The target is a thioesterase superfamily protein, or possibly one domain of it, from a Euryarchaeota archaeon. Its site, bound here by a modelled antibody Fv, spans a helix near the N-terminus and the neighboring loops and strands. All structures and binding effects described are computed, and none is measured.

Target sequence: MRLDHDLVSSVLKTDGFLRSFKLLGSTIKHDSVQIVIELTDNLLRVGSIMNGGAIATIIDFAGGLAVMNDESVLNEVTTNLSIQYISPVSKGPVTVDAKVLKRGKTISFVQIDIHDADHVLCATALGTWFIFR

Starting heavy and light chains: VH: DVQLQESGPSLVKPSQTLSLTCSVTGDSRRVNILSWIRKFPGNRLEYMGYVSKSGYPLYNPSLKSRISITRDTSKNQYYLDLNSVTTEDTATYYCANDDFDYWGQGTLVTVSA VL: DIVLTQSPATLSVTPGNSVSLSCRASQSVNSVLHWYQQKSHESPRLLIKAANTRMSGIPSRFSGSGSGTDFTLSINSVETEDFGMYFCQQDLKLPYTFGGGTKLEIK

Structure prediction before any mutation:
């Protein structure tokens, strides 16, 4: 699949679970995807910081996008995510950077980083995706 | 609930800049994205663009060279600037929130010599 | 630009009868299609979000259906308060666009 901003926007707006994320921008390169989202009130937990589940959700989404940005890939499923929650995300916009480390035949490896409005690294993840071709 | 209200001049001369303010009162947490929409004579609606509460704008490409949407978080106010107006910019201007479930009442702006 | 074509332009109905309003997109908007009501001298009011999701406070006689390019707003048993303009709108692709509207008027 070849990604562009409109396709990323379409997925977020039409998915029953993901449509609560407000996309502000995206940058798509061969082996990396960056998305920028607004830190909207529905993403906050008690204490007015980004919900850890929302962080995990956008990490999984961005990693899947990076894997899907390959014309030979028909579909993907997440097989593993390991997330380190380093600092609270309290100020938006939120930047999500997914970088493909390796495109394997059946498994792809992706690193995903979350930065807040002050460019502080707030979360980092490593994940693996099973590839359908 | 949240309330949105547009304010600004009702008459602007051609070639000038149209400047409007959207004031947000009540539960301002309901406004994460503020959009501007205009309705031309003859009931045609046009989406102009937005700015997010973090200051990220998105503009209709047809207006991109003339439009600026900004905000002042300390005042809960959002601003529309449209440069180099012509009589074709005569319309009722609305502001609306994220999901368009709250709209201002609209302000008619006439562009006339 | 994605053109939204609404039909009919005017729909005359006797209160108590049911109507359907059509919105056709020039290319697929998936389900990212919204319906608004606008009465004279009022702001638009969002009725239906994402093709079929009725907004809070909107009477159950309003419903939306469709996906892709063909969408319908249905009003069962039209009431006198329902007369006015109805617009569809897509915000899938920039520029976001509105339909030309359908005027619902008393027969």

Residues are numbered sequentially along each chain, not by an antibody scheme. Binder residues are marked heavy or light, and all others belong to the target. Each variant is compared with the parent, the best design so far.

## Variant 1

Heavy Ser52Gly sharply decreases predicted affinity. In the parent, this CDR-H2 serine rests against Leu24, whereas the variant cannot be placed reliably on the target. Glycine removes the side chain and frees the backbone, which may unsettle the loop.

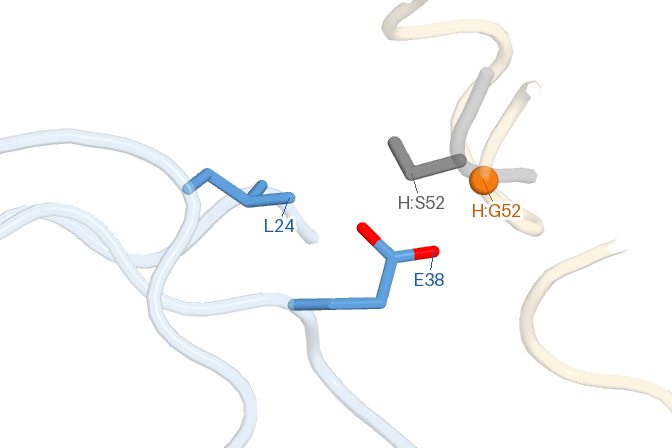
Heavy Ser52Gly near Leu24 and Glu38, with the old side chain gray, the new residue orange and the target blue. The close-ups each come from a single predicted structure, whose polar contacts are dashed; the discussion ignores those that don't recur across predictions.

## Variant 2

Heavy Asn32Ser + heavy Ser54Lys is strongly disfavored by the calculation, and no dependable binding geometry emerges. In the parent, heavy Asn32 contacts Thr40, while heavy Ser54 hydrogen-bonds to Glu38 and lies against Pro93. Lysine may be too long for that space, but either mutation could be responsible.

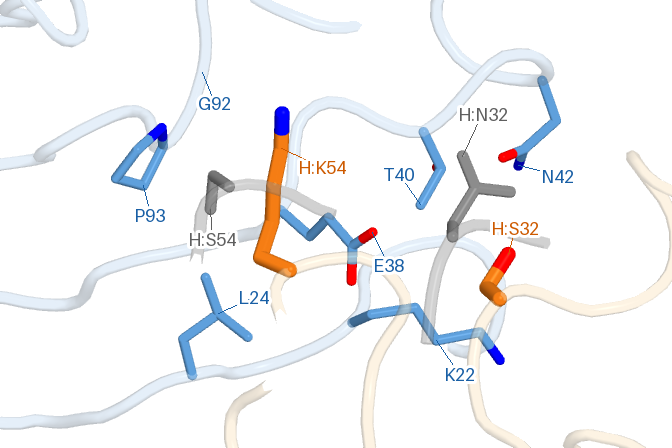
Heavy Asn32Ser + heavy Ser54Lys, with target residues including Glu38, Thr40 and Pro93.

## Variant 3

For light Leu92His, the predicted effect is negative. This CDR-L3 position trades packing against Ser10 for a hydrogen bond to it. Heavy Ser52 also loses Leu24 and heavy Ser54 loses Pro93, suggesting that the new bond comes at the cost of fit elsewhere.

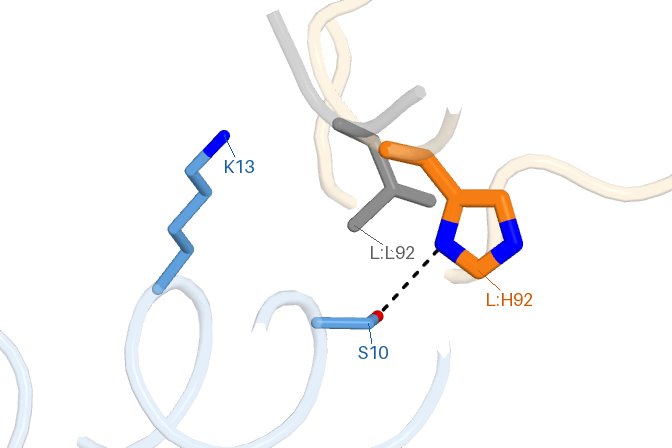
Light Leu92His beside Ser10 and Lys13.

## Variant 4

Predicted affinity is far lower with heavy Tyr56His + light Asp91Asn, and the model finds no convincing pose. In the parent, heavy Tyr56 covers Leu24 and Val36, and light Asp91 forms a backbone hydrogen bond to Lys13. The variant has both a smaller, more polar ring at a hydrophobic patch and one less negative charge near a lysine, and these effects cannot be separated.

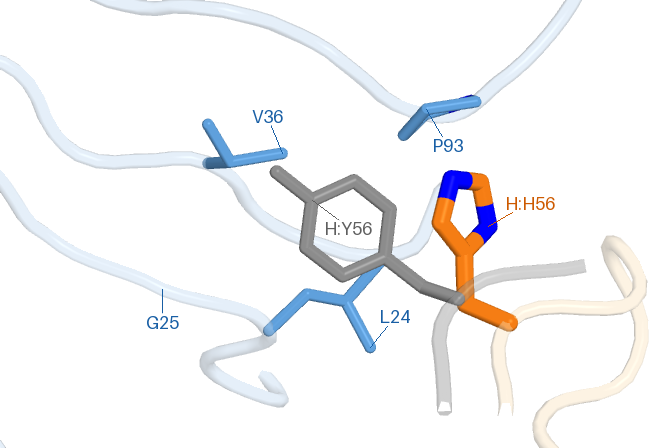
Heavy Tyr56His with Leu24, Gly25, Val36 and Pro93.

## Variant 5

Heavy Asn32His lowers predicted affinity. Histidine keeps this CDR-H1 position against Thr40, but heavy Lys53 loses its packing with Glu38, and heavy Tyr56 moves from Val36 to Gly25. The bulkier ring may displace the adjacent CDR-H2 loop.

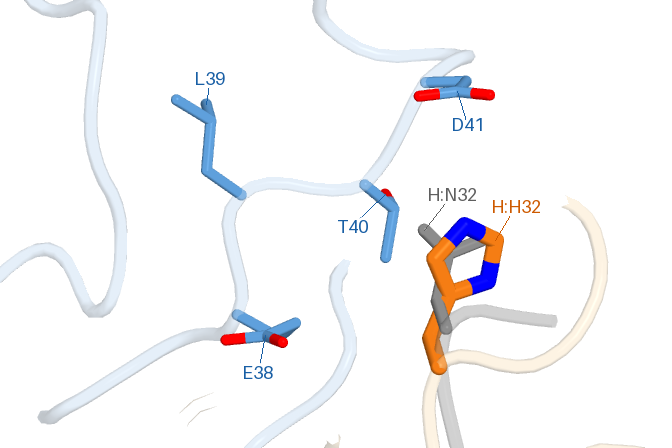
Heavy Asn32His near Glu38, Thr40 and Asp41.

## Variant 6

Heavy Ser52Asn + light Asp91Asn has a large negative predicted effect. With the pose uncertain, neither the packing of heavy 52 against Leu24 nor the bond from light 91 to Lys13 can be confirmed. Light Asp91Asn is shared with variant 4, which makes the lost charge a suspect, but heavy 52 has already proved sensitive on its own.

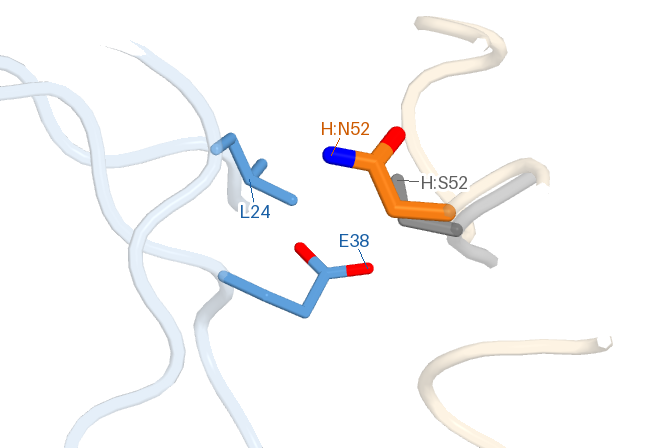
Heavy Ser52Asn near Leu24 and Glu38, with the variant laid onto the parent's pose.

## Variant 7

With light Ala50Tyr, predicted affinity increases. Alanine in CDR-L2 only grazes Arg19, whereas tyrosine packs against it, plausibly because an aromatic face suits arginine's long chain and flat, charged tip. Heavy Tyr56 also gains contact with Pro93, while light Asn30 loses its hydrogen bond to Ser10. This variant becomes the parent.

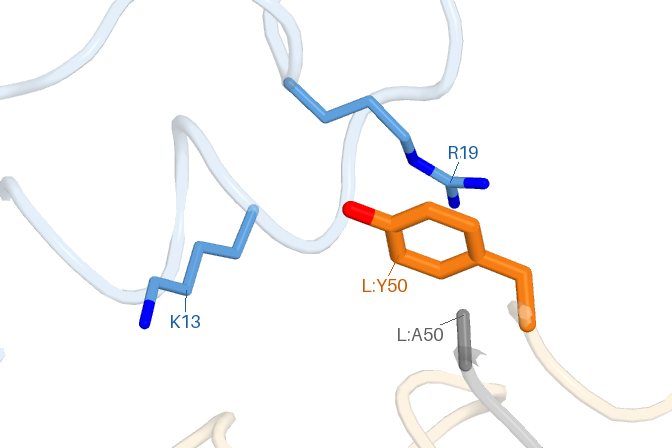
Light Ala50Tyr with Lys13 and Arg19.

## Variant 8

The calculation disfavors heavy Arg29Ser. The CDR-H1 arginine makes only marginal contact with Asp41 in this parent, and serine forms a hydrogen bond to it, so the contacts do not explain the loss.

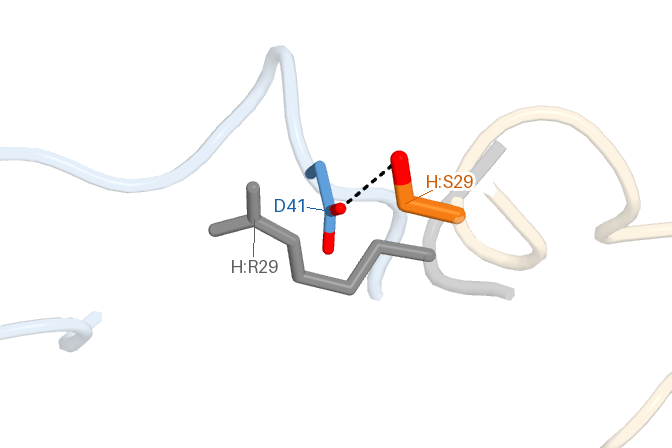
Heavy Arg29Ser beside Asp41.

## Variant 9

Predicted affinity is higher for light Leu92Ile + light Leu94Asn. Isoleucine packs against Ser10 as leucine does, and light 94 has no persistent target contact before or after. The contacts therefore leave the gain unexplained, and both CDR-L3 mutations pass into the new parent.

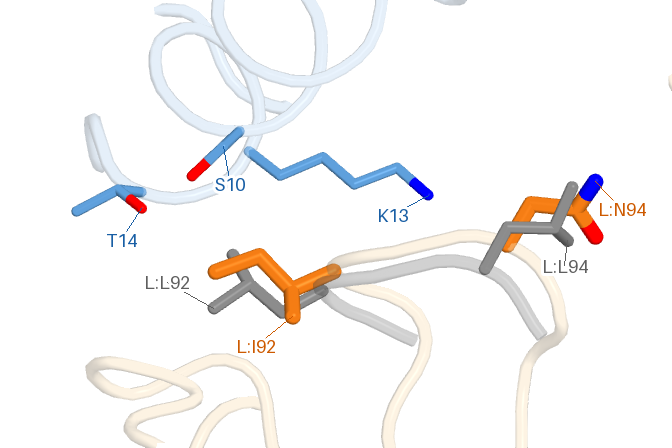
Light Leu92Ile + light Leu94Asn with Ser10, Lys13 and Thr14.

## Variant 10

Heavy Arg29Ser + heavy Leu58Tyr leaves predicted affinity about the same. Serine, like arginine, merely brushes Asp41, and neither residue at heavy 58 engages the target steadily. New hydrogen bonds, from heavy Asn32 to Asp41 and a backbone bond between heavy Lys53 and Glu38, bring no net benefit. The parent is retained.

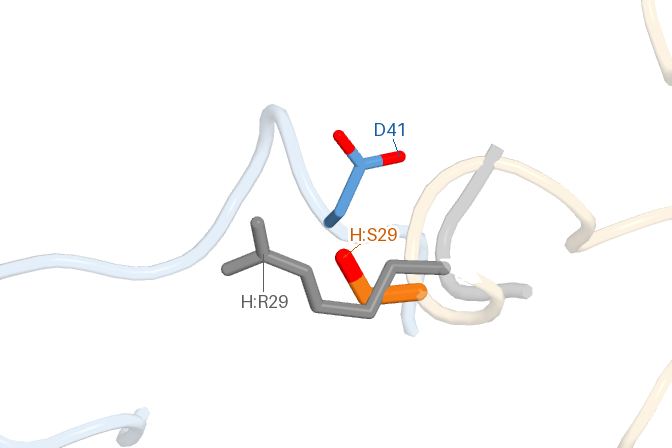
Heavy Arg29Ser near Asp41.

## Variant 11

For heavy Leu58Tyr alone, the predicted effect is neutral. This CDR-H2 position still makes no lasting target contact, which probably explains its tolerance, although light Asn30 regains its hydrogen bond to Ser10. The mutation is not carried forward.

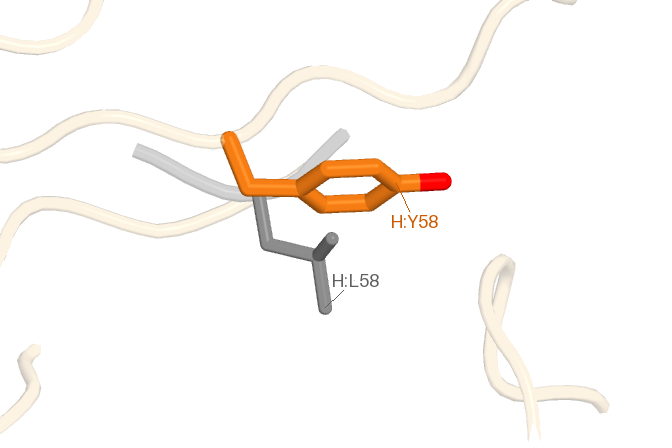
Heavy Leu58Tyr, with no target residue close enough to be drawn.

## Variant 12

Heavy Ser54Val + light Ser31Asp + light Tyr50Phe + light Asn52Thr is favored by the calculation. Heavy Val54 gives up serine's hydrogen bonds to Glu38 and packs against Leu24 as well as Pro93, both suited to a nonpolar side chain. In CDR-L1, light Asp31 turns a glancing contact with Arg19 into a salt bridge. Light Phe50 still packs against Arg19 without the hydroxyl, and light 52 remains without a steady partner.

The pose also shifts. Heavy Asn32 leaves Thr40 for Lys22, heavy Tyr50 hydrogen-bonds to His5, heavy Ser52 exchanges a bond to Glu38 for one to the Leu24 backbone, and heavy Lys53 releases the Leu39 backbone. The added packing and charge pairing are plausible contributors, but no mutation is isolated. All four enter the parent.

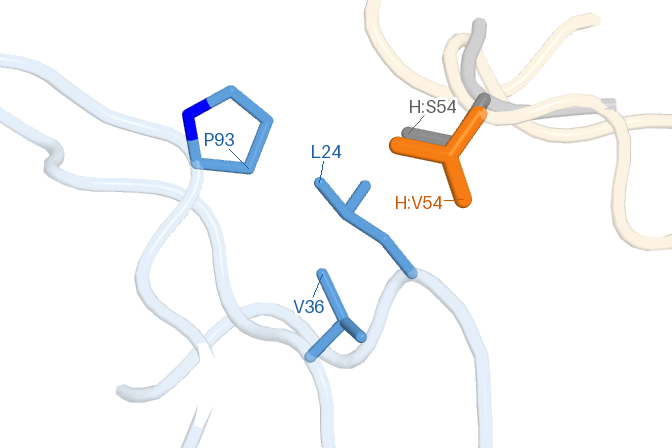
Heavy Ser54Val with Leu24, Val36 and Pro93, with the previous binder laid onto the new pose.

## Variant 13

Predicted affinity decreases with heavy Asp98Ser + light Asn30Tyr + light Phe50Lys + light Ile92Leu. Heavy 98, in CDR-H3, loses its salt bridge and most of its packing with Lys22. Light Lys50 hydrogen-bonds to the Lys13 backbone but puts a positive charge beside Arg19, where the ring had packed. Light 30 keeps contact with Thr14, light Leu92 sits closer against Ser10, and heavy Asn32 and Val54 gain Leu24 and Val36, respectively. The two charge changes are the likeliest costs, though neither is tested alone.

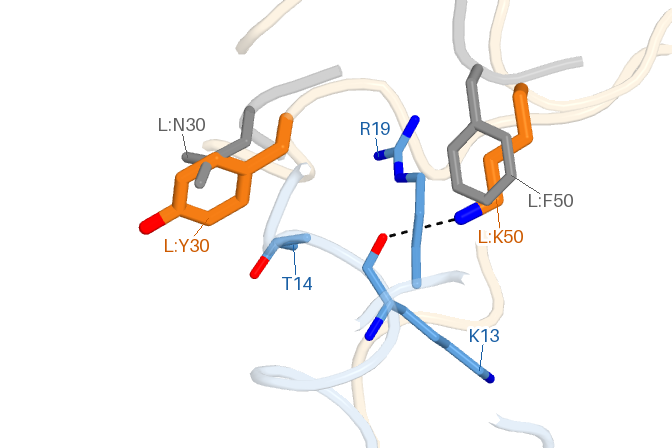
Light Phe50Lys + light Asn30Tyr with Lys13, Thr14 and Arg19.

## Variant 14

Heavy Tyr50Asp + Tyr56Ile + Leu58Met + Asp99Gly gives lower predicted affinity. Heavy 50 loses its hydrogen bond to His5, heavy 56 keeps Gly25 but loses His5, and the faint contact at heavy 58 moves from His5 to Asp6. Heavy Gly99 cannot maintain the salt bridge to Lys22.

Light Ile92 and Asn94 gain hydrogen bonds to Ser10 and Asp6, but packing is lost between heavy Val54 and Pro93, light Asn30 and Thr14, and light Val32 and Lys13. The combined losses appear to outweigh the new bonds.

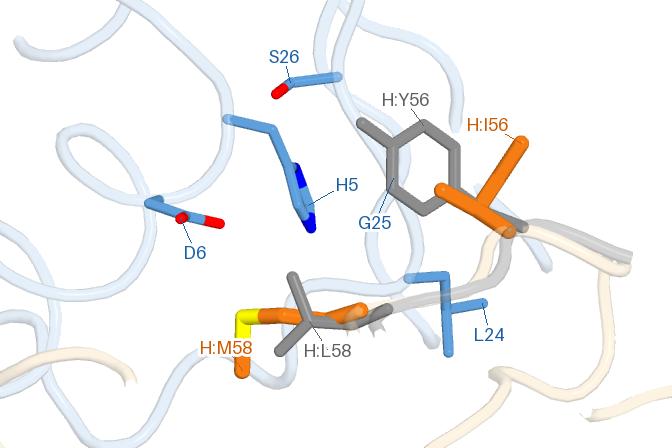
Heavy Tyr56Ile + heavy Leu58Met with His5, Asp6, Leu24, Gly25 and Ser26.

## The resulting design

Variant 12 is the best overall, with a confidently modelled interface and far higher predicted affinity than the starting design. It carries heavy Ser54Val and light Ser31Asp + Ala50Phe + Asn52Thr + Leu92Ile + Leu94Asn.

Final heavy and light chains: VH: DVQLQESGPSLVKPSQTLSLTCSVTGDSRRVNILSWIRKFPGNRLEYMGYVSKVGYPLYNPSLKSRISITRDTSKNQYYLDLNSVTTEDTATYYCANDDFDYWGQGTLVTVSA VL: DIVLTQSPATLSVTPGNSVSLSCRASQSVNDVLHWYQQKSHESPRLLIKFATTRMSGIPSRFSGSGSGTDFTLSINSVETEDFGMYFCQQDIKNPYTFGGGTKLEIK

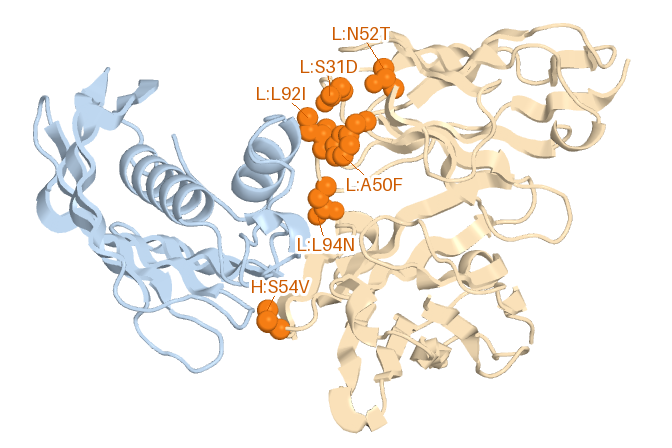
The final complex, with the target pale blue, the binder pale orange and side chains that differ from the start as orange spheres.

## What the target asks of a binder

The predictions favor acidic side chains opposite the target's basic residues: heavy Asp98 and Asp99 at Lys22, light Asp91 at Lys13, and light Asp31 at Arg19. They also favor an aromatic ring at light 50 against Arg19, the only gain traced to a single mutation. Light Val32 and Tyr96 complete the contacts around Lys13.

On the heavy chain, the preferred arrangement surrounds Leu24 with a small serine at 52, a nonpolar valine at 54, and Lys53, which also pairs with Glu38. Tyrosines at heavy 50 and 56 engage His5. Heavy 58 accepts leucine or tyrosine.

The calculation argues against glycine at heavy 52 and histidine at heavy 32 or light 92. On evidence from combined mutations only, it also discourages removing the interface aspartates, replacing the two heavy tyrosines, or placing lysine at light 50 or heavy 54. An added hydrogen bond alone is a poor guide to higher predicted affinity at this site.